User: The target is large ribosomal subunit protein uL29 from a Planctomycetota bacterium.

Target sequence: MKITEIRALDDGDLQVQLEKLRRELFDLRVRAATESIDNPRAIREIRRTVARIITEQHQRSTQGSAS

Starting antibody Fv, numbered sequentially along each chain: VH: EVKLEESGGGLVQAGGSMKLSCVASGFKLEAWAMNWVRQSPEKGLEWVAEIKNKEDGGATHYAESVKGRFSISRDDSRSTVYLQMNNLRAEDTGIYYCTRRGPILPDAMDYWGQGTSVTVSS VL: DIVLTQSPASLAVSPGQRATISCRPSESIRGDYRARLNWFQQKPGQPPKLLIYAASRLESGVPARFTGSGSGTDFSLNIHPMEEDDIAMYFCQQDSEDSSTFGGGTKLEIK

Co-folded model of the target and the binder:
């Protein structure tokens, strides 16, 4: 996921996307534990996207409180 | 709340032209790929065109049945997507839906407008 | 283009029972983590509503009685238990980077 696409989302959309990605990550971990089906590339990409969203949310919060 | 509102449909003679509009609200259109999908009793749901978001260069893609006749465009500053339809045929008759595709999740058509009706008469 | 063959064309199911709708693509849908096969519900006078994305992922606000499964050339939508609110048309859809196709639809009714 490109950082510029994340920056184009409004605050509500960022939060919705974060919640959906966390559910997907949880599901992947459950499948790895129960079915011995591991998808480490997908897990890594989801974690990277989550980190970028959290960073963007933090930057917006800092900018809003800087005034 | 997300809204997509199509307009510009109606009755048109074969060989004619028509331009559809889709006004978006409740989200920043620039981050979203946008699509037109039509529906008729004969063909069911049929994807028509897609325009990618700005970061993907606004690339356009068309169903083979409409290539060379239809043109999709977007104006993100007005939160609007357009479908220019030229050289219309009877088989283009149907309800035209505007729908969005998210850049992250779901990477699918997660919201659809109510549609605008297009009737092409011979 | 990938053709999606849905079966059956029409299905009647008693409340509380299981409804199963099949979608068979003409070519294998890639079996990576996010197979781009989606399911939609459409009630009369309404646009389609997304139920399932990536073959098996439940969209927000969709009841857990809807289950998507499958891979390759064989996908299914399961509804269990069947409720009267589930009477609708159901469509599968495949997405690619530059095109999309829909199945012909399945009409689901109460038996």
């Amino acid at each position: 996921m490109k950082i510029t696409e994340i920056r184009a989302l409004d605050d509500g959309d960022l939060q919705v996307q974060l919640e959906k990605l966390r559910r997907e990550l949880f599901d992947l971990r459950v499948r790895a534990a129960t079915e011995s089906i591991d998808n480490p590339r997908a897990i890594r990409e989801i974690r990277r996207t989550v980190a970028r969203i959290i960073t963007e949310q933090h930057q917006r919060s800092t900018q809003g409180s800087a005034s | 709340e997300v809204k997509l509102e199509e307009s510009g449909g109606g009755l048109v003679q074969a060989g004619g032209s028509m331009k559809l509009s889709c006004v978006a609200s409740g989200f920043k259109l620039e981050a979203w790929a946008m699509n037109w999908v039509r529906q008729s009793p004969e063909k069911g749901l049929e994807w028509v065109a897609e325009i990618k978001n700005k970061e993907d260069g606004g690339a356009t893609h068309y169903a083979e049945s409409v290539k060379g006749r239809f043109s999709i465009s977007r104006d993100d500053s007005r939160s609007t997507v357009y479908l220019q339809m030229n050289n219309l045929r009877a088989e283009d008759t149907g309800i035209y839906y505007c729908t969005r595709r998210g850049p992250i999740l779901p990477d699918a058509m997660d919201y659809w407008g109510q549609g605008t009706s297009v009737t092409v008469s011979s | 283009d990938i053709v999606l063959t849905q079966s059956p064309a029409s299905l009647a199911v008693s409340p509380g029972q299981r409804a199963t709708i099949s979608c068979r693509p003409s070519e294998s849908i890639r079996g990576d983590y996010r197979a781009r096969l989606n399911w939609f519900q459409q009630k009369p006078g309404q646009p389609p509503k997304l139920l399932i994305y990536a073959a098996s992922r439940l969209e927000s606000g969709v009841p857990a009685r809807f289950t998507g499964s499958g891979s390759g050339t064989d996908f299914s939508l399961n509804i269990h238990p069947m409720e009267e609110d589930d009477i609708a048309m159901y469509f599968c859809q495949q997405d690619s980077e530059d095109s999309s196709t829909f199945g012909g639809g399945t009409k689901l009714e109460i038996k």

Expert: All structures and binding effects here are predictions from modelled interfaces, not measurements.

User: What happens with VH E55Y, P103K and P106F?

Expert: Predicted binding is greatly improved, and this becomes the working design. The starting Fv has no reliable placement on the target, but this variant does. In CDR-H2, Tyr55 lies against target Thr4, Glu5 and Ala8, where the old glutamate might have been repelled by Glu5. In CDR-H3, Lys103 meets target Met1, Leu9 and Gln17 and pairs with Glu5, while Phe106 covers Lys20, Leu21 and Glu24. Larger nonpolar surfaces plausibly help, though the three changes share the credit.

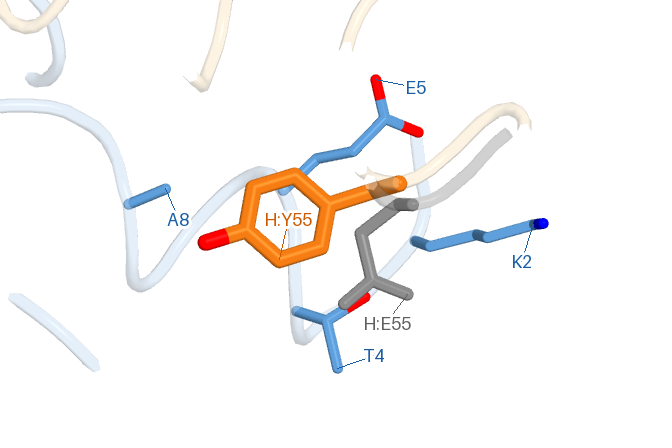
VH E55Y near target Lys2, Thr4, Glu5 and Ala8, with the old side chain gray, the new one orange and target residues blue. Throughout, dashed lines are the polar contacts of just the one model drawn; some don't hold up in repeat predictions, and the text doesn't count them.

User: What about VL Y53F and L58F?

Expert: The calculation disfavors them, so neither is kept. Framework Tyr53 only grazes target Lys20, Phe53 makes no lasting contact, and position 58 makes none with either residue. Elsewhere, VH Asn53 and Lys103 lose their bonds to target Glu5, and VL Glu59 its salt bridge to Lys20, suggesting an indirect effect.

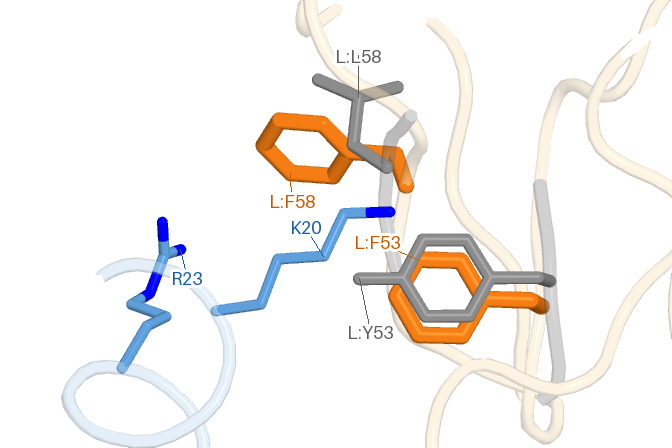
VL L58F and Y53F, with target Lys20 and Arg23.

User: And VH K28R with K103L?

Expert: Predicted affinity is higher, and both join the working design. In CDR-H1, Lys28 only rests on target Asp10. Arg28 also contacts Leu9 and hydrogen-bonds to its backbone, despite the like charge of target Arg60 nearby. VH Leu103 gives up the Glu5 salt bridge but keeps Met1, Leu9 and Gln17, so this largely nonpolar patch seems not to need a charge.

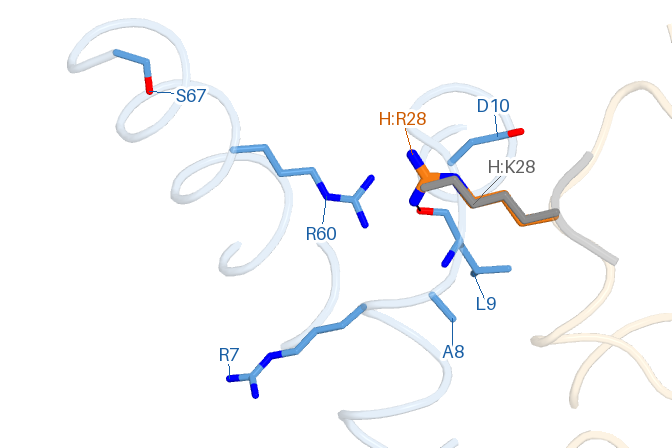
VH K28R, with target Ala8, Leu9, Asp10 and Arg60.

User: How do VH R28Y and VL R57G fare?

Expert: They are expected to hurt and are dropped. VH Tyr28 still lies on target Leu9 and Asp10 but lacks the backbone hydrogen bond. In CDR-L2, glycine removes Arg57's salt bridges to target Glu24 and Asp27. Both arginines sit near positive target residues, but their bonds apparently outweigh that repulsion.

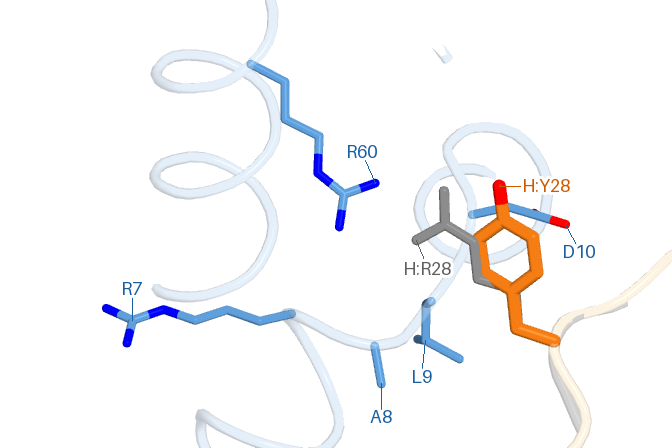
VH R28Y, with target Leu9, Asp10 and Arg60.

User: What of VH Y55I with VL D32G and Y33K?

Expert: Predicted binding is sharply reduced, so the working design stands. VH Ile55 keeps target Thr4 and Glu5 but loses Ala8 and the position's backbone hydrogen bond to Lys2. In CDR-L1, Gly32 loses only a faint touch on target Asn39, whereas Lys33 abandons the tyrosine's contacts with Leu28, Asn39 and Ala42. Losing both rings is the likely cost.

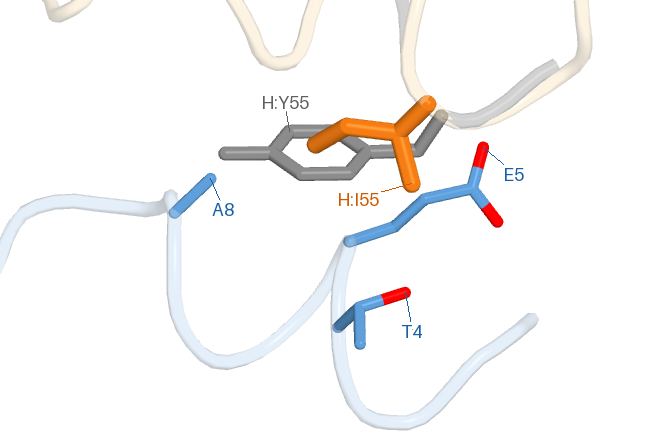
VH Y55I, with target Thr4, Glu5 and Ala8.

User: Suppose VH takes R28Y, Y55N and F106Y.

Expert: That is predicted to be severely damaging and is not kept. The Fv no longer has a dependable position, so new contacts cannot be described. The changes touch three anchors, on target Leu9, Thr4 to Ala8, and Lys20 to Glu24, and their effects cannot be separated.

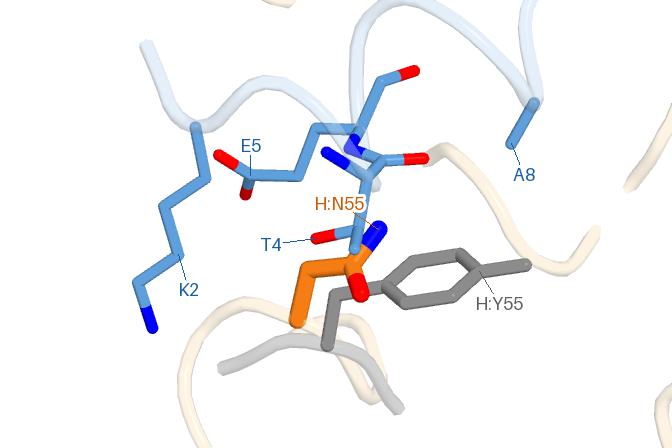
VH Y55N laid onto the working design's pose, with target Lys2, Thr4, Glu5 and Ala8.

User: How about VH F27Y, R28T and E30A?

Expert: Predicted affinity is lower, and they are set aside. VH Tyr27 skims target Asp10 and Asp13 just as phenylalanine does. Thr28 loses the Leu9 backbone bond and only brushes the surface, while Ala30 retains little of Glu30's contact with target Ala8. The shorter side chains probably lack the reach.

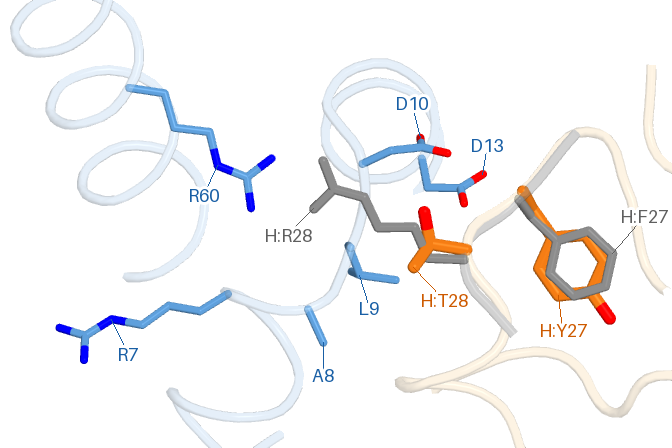
VH R28T and F27Y, with target Ala8, Leu9, Asp10 and Asp13.

User: What do VH Y55M and VL Y33R do?

Expert: They reduce predicted binding and are not carried forward. VH Met55 preserves the tyrosine's contacts, but VL Arg33 lets go of target Leu28, Asn39 and Ala42, as lysine does. That suggests this patch suits a ring better than a flexible positive side chain, though a cost from methionine remains possible.

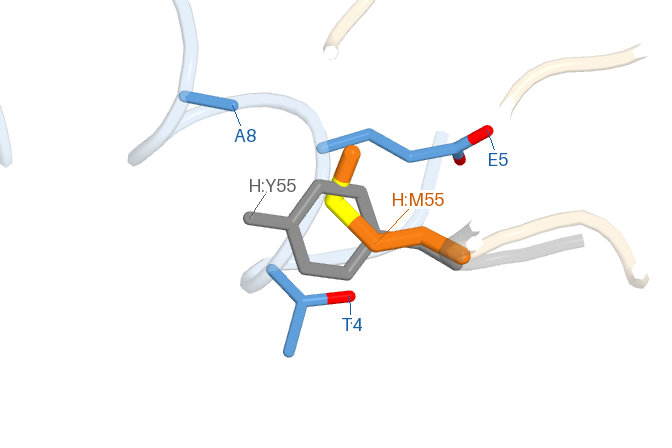
VH Y55M, with target Thr4, Glu5 and Ala8.

User: And VH N53R and Y55N with VL R34Q?

Expert: The calculation strongly disfavors this variant, and it is dropped. No trustworthy placement emerges. The original residues supply VH Asn53's hydrogen bond to target Glu5, VH Tyr55's packing and VL Arg34's salt bridge to target Glu24. Both variants with Asn55 lack a settled position, but both carry other changes.

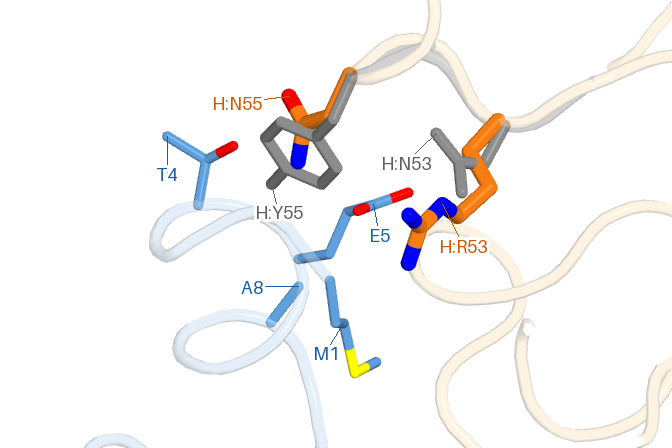
VH Y55N and N53R laid onto the working design's pose, with target Met1, Thr4, Glu5 and Ala8.

User: What follows from VH Y55L and F106N with VL R57D?

Expert: Predicted affinity is much lower, so none is adopted. VH Leu55 holds only target Glu5, and the small, polar Asn106 loses Leu21 and scarcely reaches Lys20 and Glu24. VL Asp57 puts a negative charge beside target Glu24 and Asp27, likely turning attraction into repulsion.

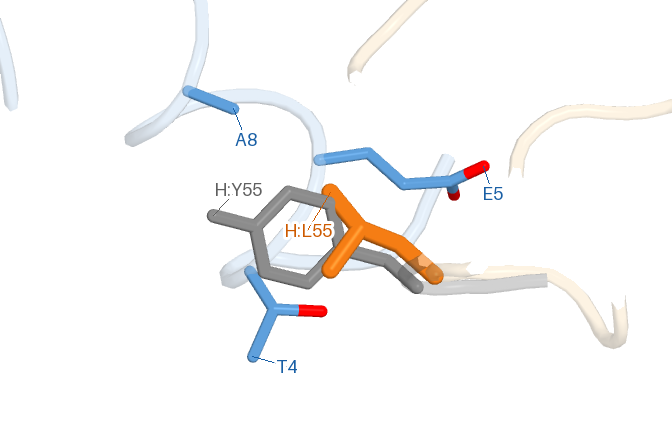
VH Y55L, with target Thr4, Glu5 and Ala8.

User: What about VH I104T and L105R?

Expert: The pair is expected to hurt, leaving the working design as it is. In CDR-H3, Ile104 sits against target Met1 and Leu21, and Leu105 against Ile46. Thr104 keeps only a trace of the Leu21 contact, and Arg105 finds no stable partner. Polar groups seem poorly matched to these hydrophobic residues.

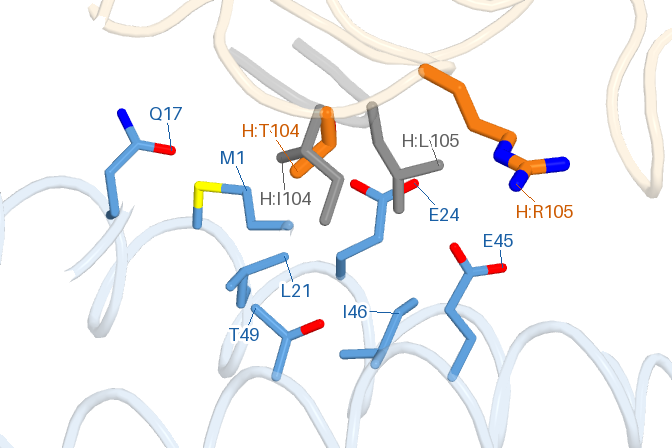
VH I104T and L105R, with target Met1, Leu21 and Ile46.

User: How do VH D56N and I104P with VL S56D fare?

Expert: They are predicted to be advantageous and enter the working design. VH Asn56 trades a salt bridge with target Lys2 for hydrogen bonds to Lys2 and Glu5, a neutral amide being able to serve both charges. VH Pro104 loses Leu21, keeps Met1 and adds a backbone hydrogen bond to Gln17, which VH Phe106 now also touches. VL Asp56 pairs with target Arg31, where serine had no lasting contact. Any of these could contribute.

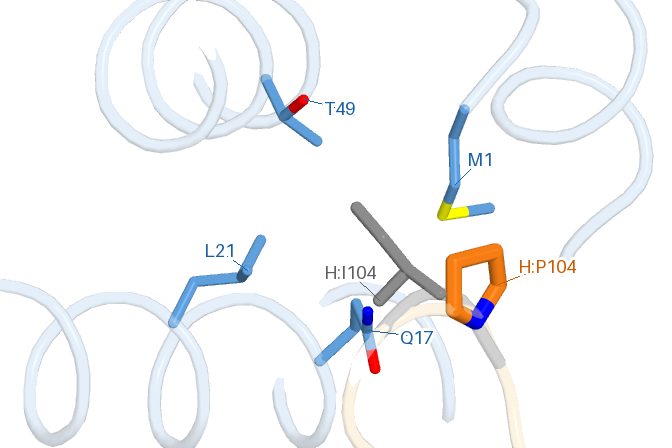
VH I104P, with target Met1, Gln17 and Leu21.

User: And VH R28K, W32H and L103P?

Expert: Predicted binding is reduced, and they are not kept. VH Lys28 loses its hold on target Leu9 yet remains near Arg60. His32 hydrogen-bonds to target Asp13 but gives up tryptophan's packing against Leu9 and Asp13. Pro103 keeps leucine's partners, although neighboring Pro104 loses Met1. Poorer coverage of target Leu9 is a plausible cause.

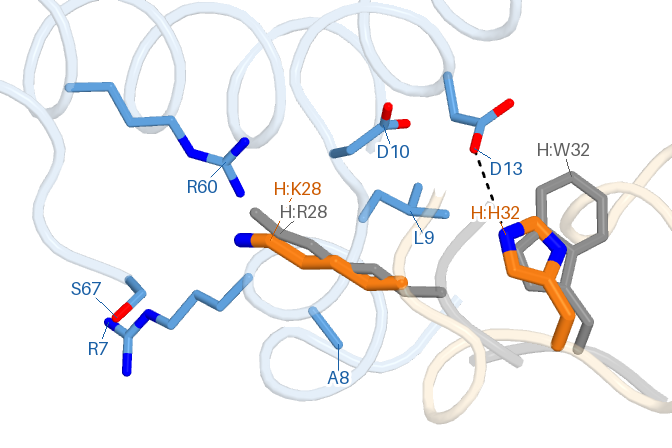
VH R28K and W32H, with target Leu9, Asp10, Asp13 and Arg60.

User: What happens with VH W32H and Y55A plus VL R57K?

Expert: The predicted damage is large, so the working design stays. VH His32 has no persistent contact here. Ala55 keeps the backbone bond to target Lys2 and touches Glu5, but loses Thr4 and Ala8. VL Lys57 bridges to target Glu24 and Asp27, so the missing aromatic bulk is the likelier problem.

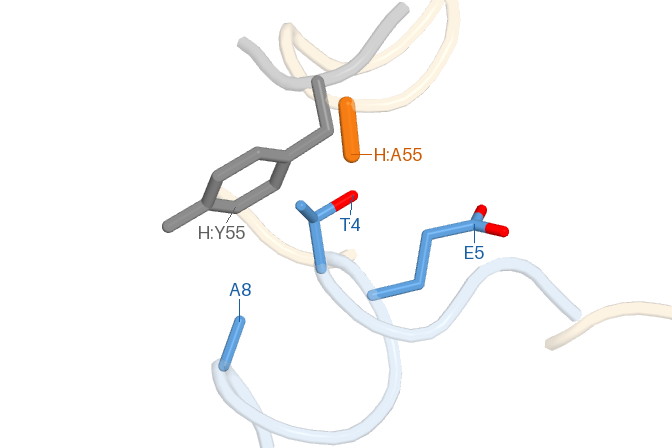
VH Y55A, with target Thr4, Glu5 and Ala8.

User: What about VH N53R and Y55W with VL D56Y?

Expert: Predicted affinity is far lower, and they are dropped. VH Arg53 forms a salt bridge with target Glu5, but Trp55 loses Thr4 and the Lys2 backbone bond, and VH Asn56 also releases Lys2. VL Tyr56 replaces the salt bridge to target Arg31 with a hydrogen bond and packing. Crowding in CDR-H2 is possible, though the contacts do not fully explain so large a drop.

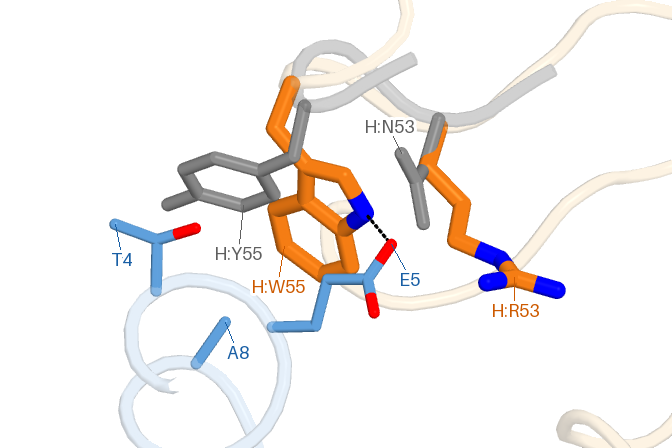
VH Y55W and N53R, with target Thr4, Glu5 and Ala8.

User: Which design is best overall?

Expert: The one carrying VH K28R, E55Y, D56N, P103L, I104P and P106F with VL S56D. Its interface is confidently modelled, and its predicted binding is greatly improved over the start.

Its sequence is: VH: EVKLEESGGGLVQAGGSMKLSCVASGFRLEAWAMNWVRQSPEKGLEWVAEIKNKYNGGATHYAESVKGRFSISRDDSRSTVYLQMNNLRAEDTGIYYCTRRGLPLFDAMDYWGQGTSVTVSS VL: DIVLTQSPASLAVSPGQRATISCRPSESIRGDYRARLNWFQQKPGQPPKLLIYAADRLESGVPARFTGSGSGTDFSLNIHPMEEDDIAMYFCQQDSEDSSTFGGGTKLEIK

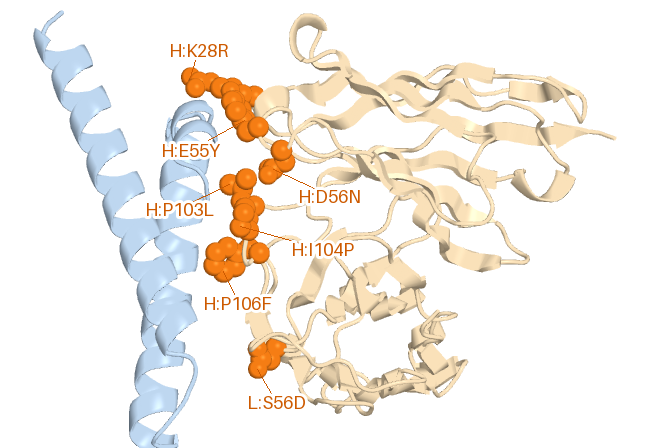
The final complex, with the target pale blue, the binder pale orange and side chains that differ from the start as orange spheres.

User: What does this target want from a binder?

Expert: The predictions favor broad nonpolar packing with well-placed polar bonds, although grouped changes make each position's role an inference. At the target's N-terminal end, they favor VH Tyr55 across Thr4, Glu5 and Ala8, flanked by neutral hydrogen-bonding asparagines at VH 53 and 56. Target Leu9 suits VH Arg28 at its backbone and the large ring of VH Trp32. The surface formed by target Met1, Gln17, Leu21 and Ile46 suits nonpolar VH Leu103, Pro104, Leu105 and Phe106.

In VL, they favor Tyr33 against target Leu28, Asn39 and Ala42, and complementary charges: Arg34 and Arg57 toward target Glu24, Asp56 toward Arg31, and Glu59 toward Lys20.

They disfavor variants that replace VH Tyr55 or Arg28, shrink VH Trp32, put polar side chains at VH 104 to 106, place a positive charge at VL 33, or remove or reverse the charge at VL 57.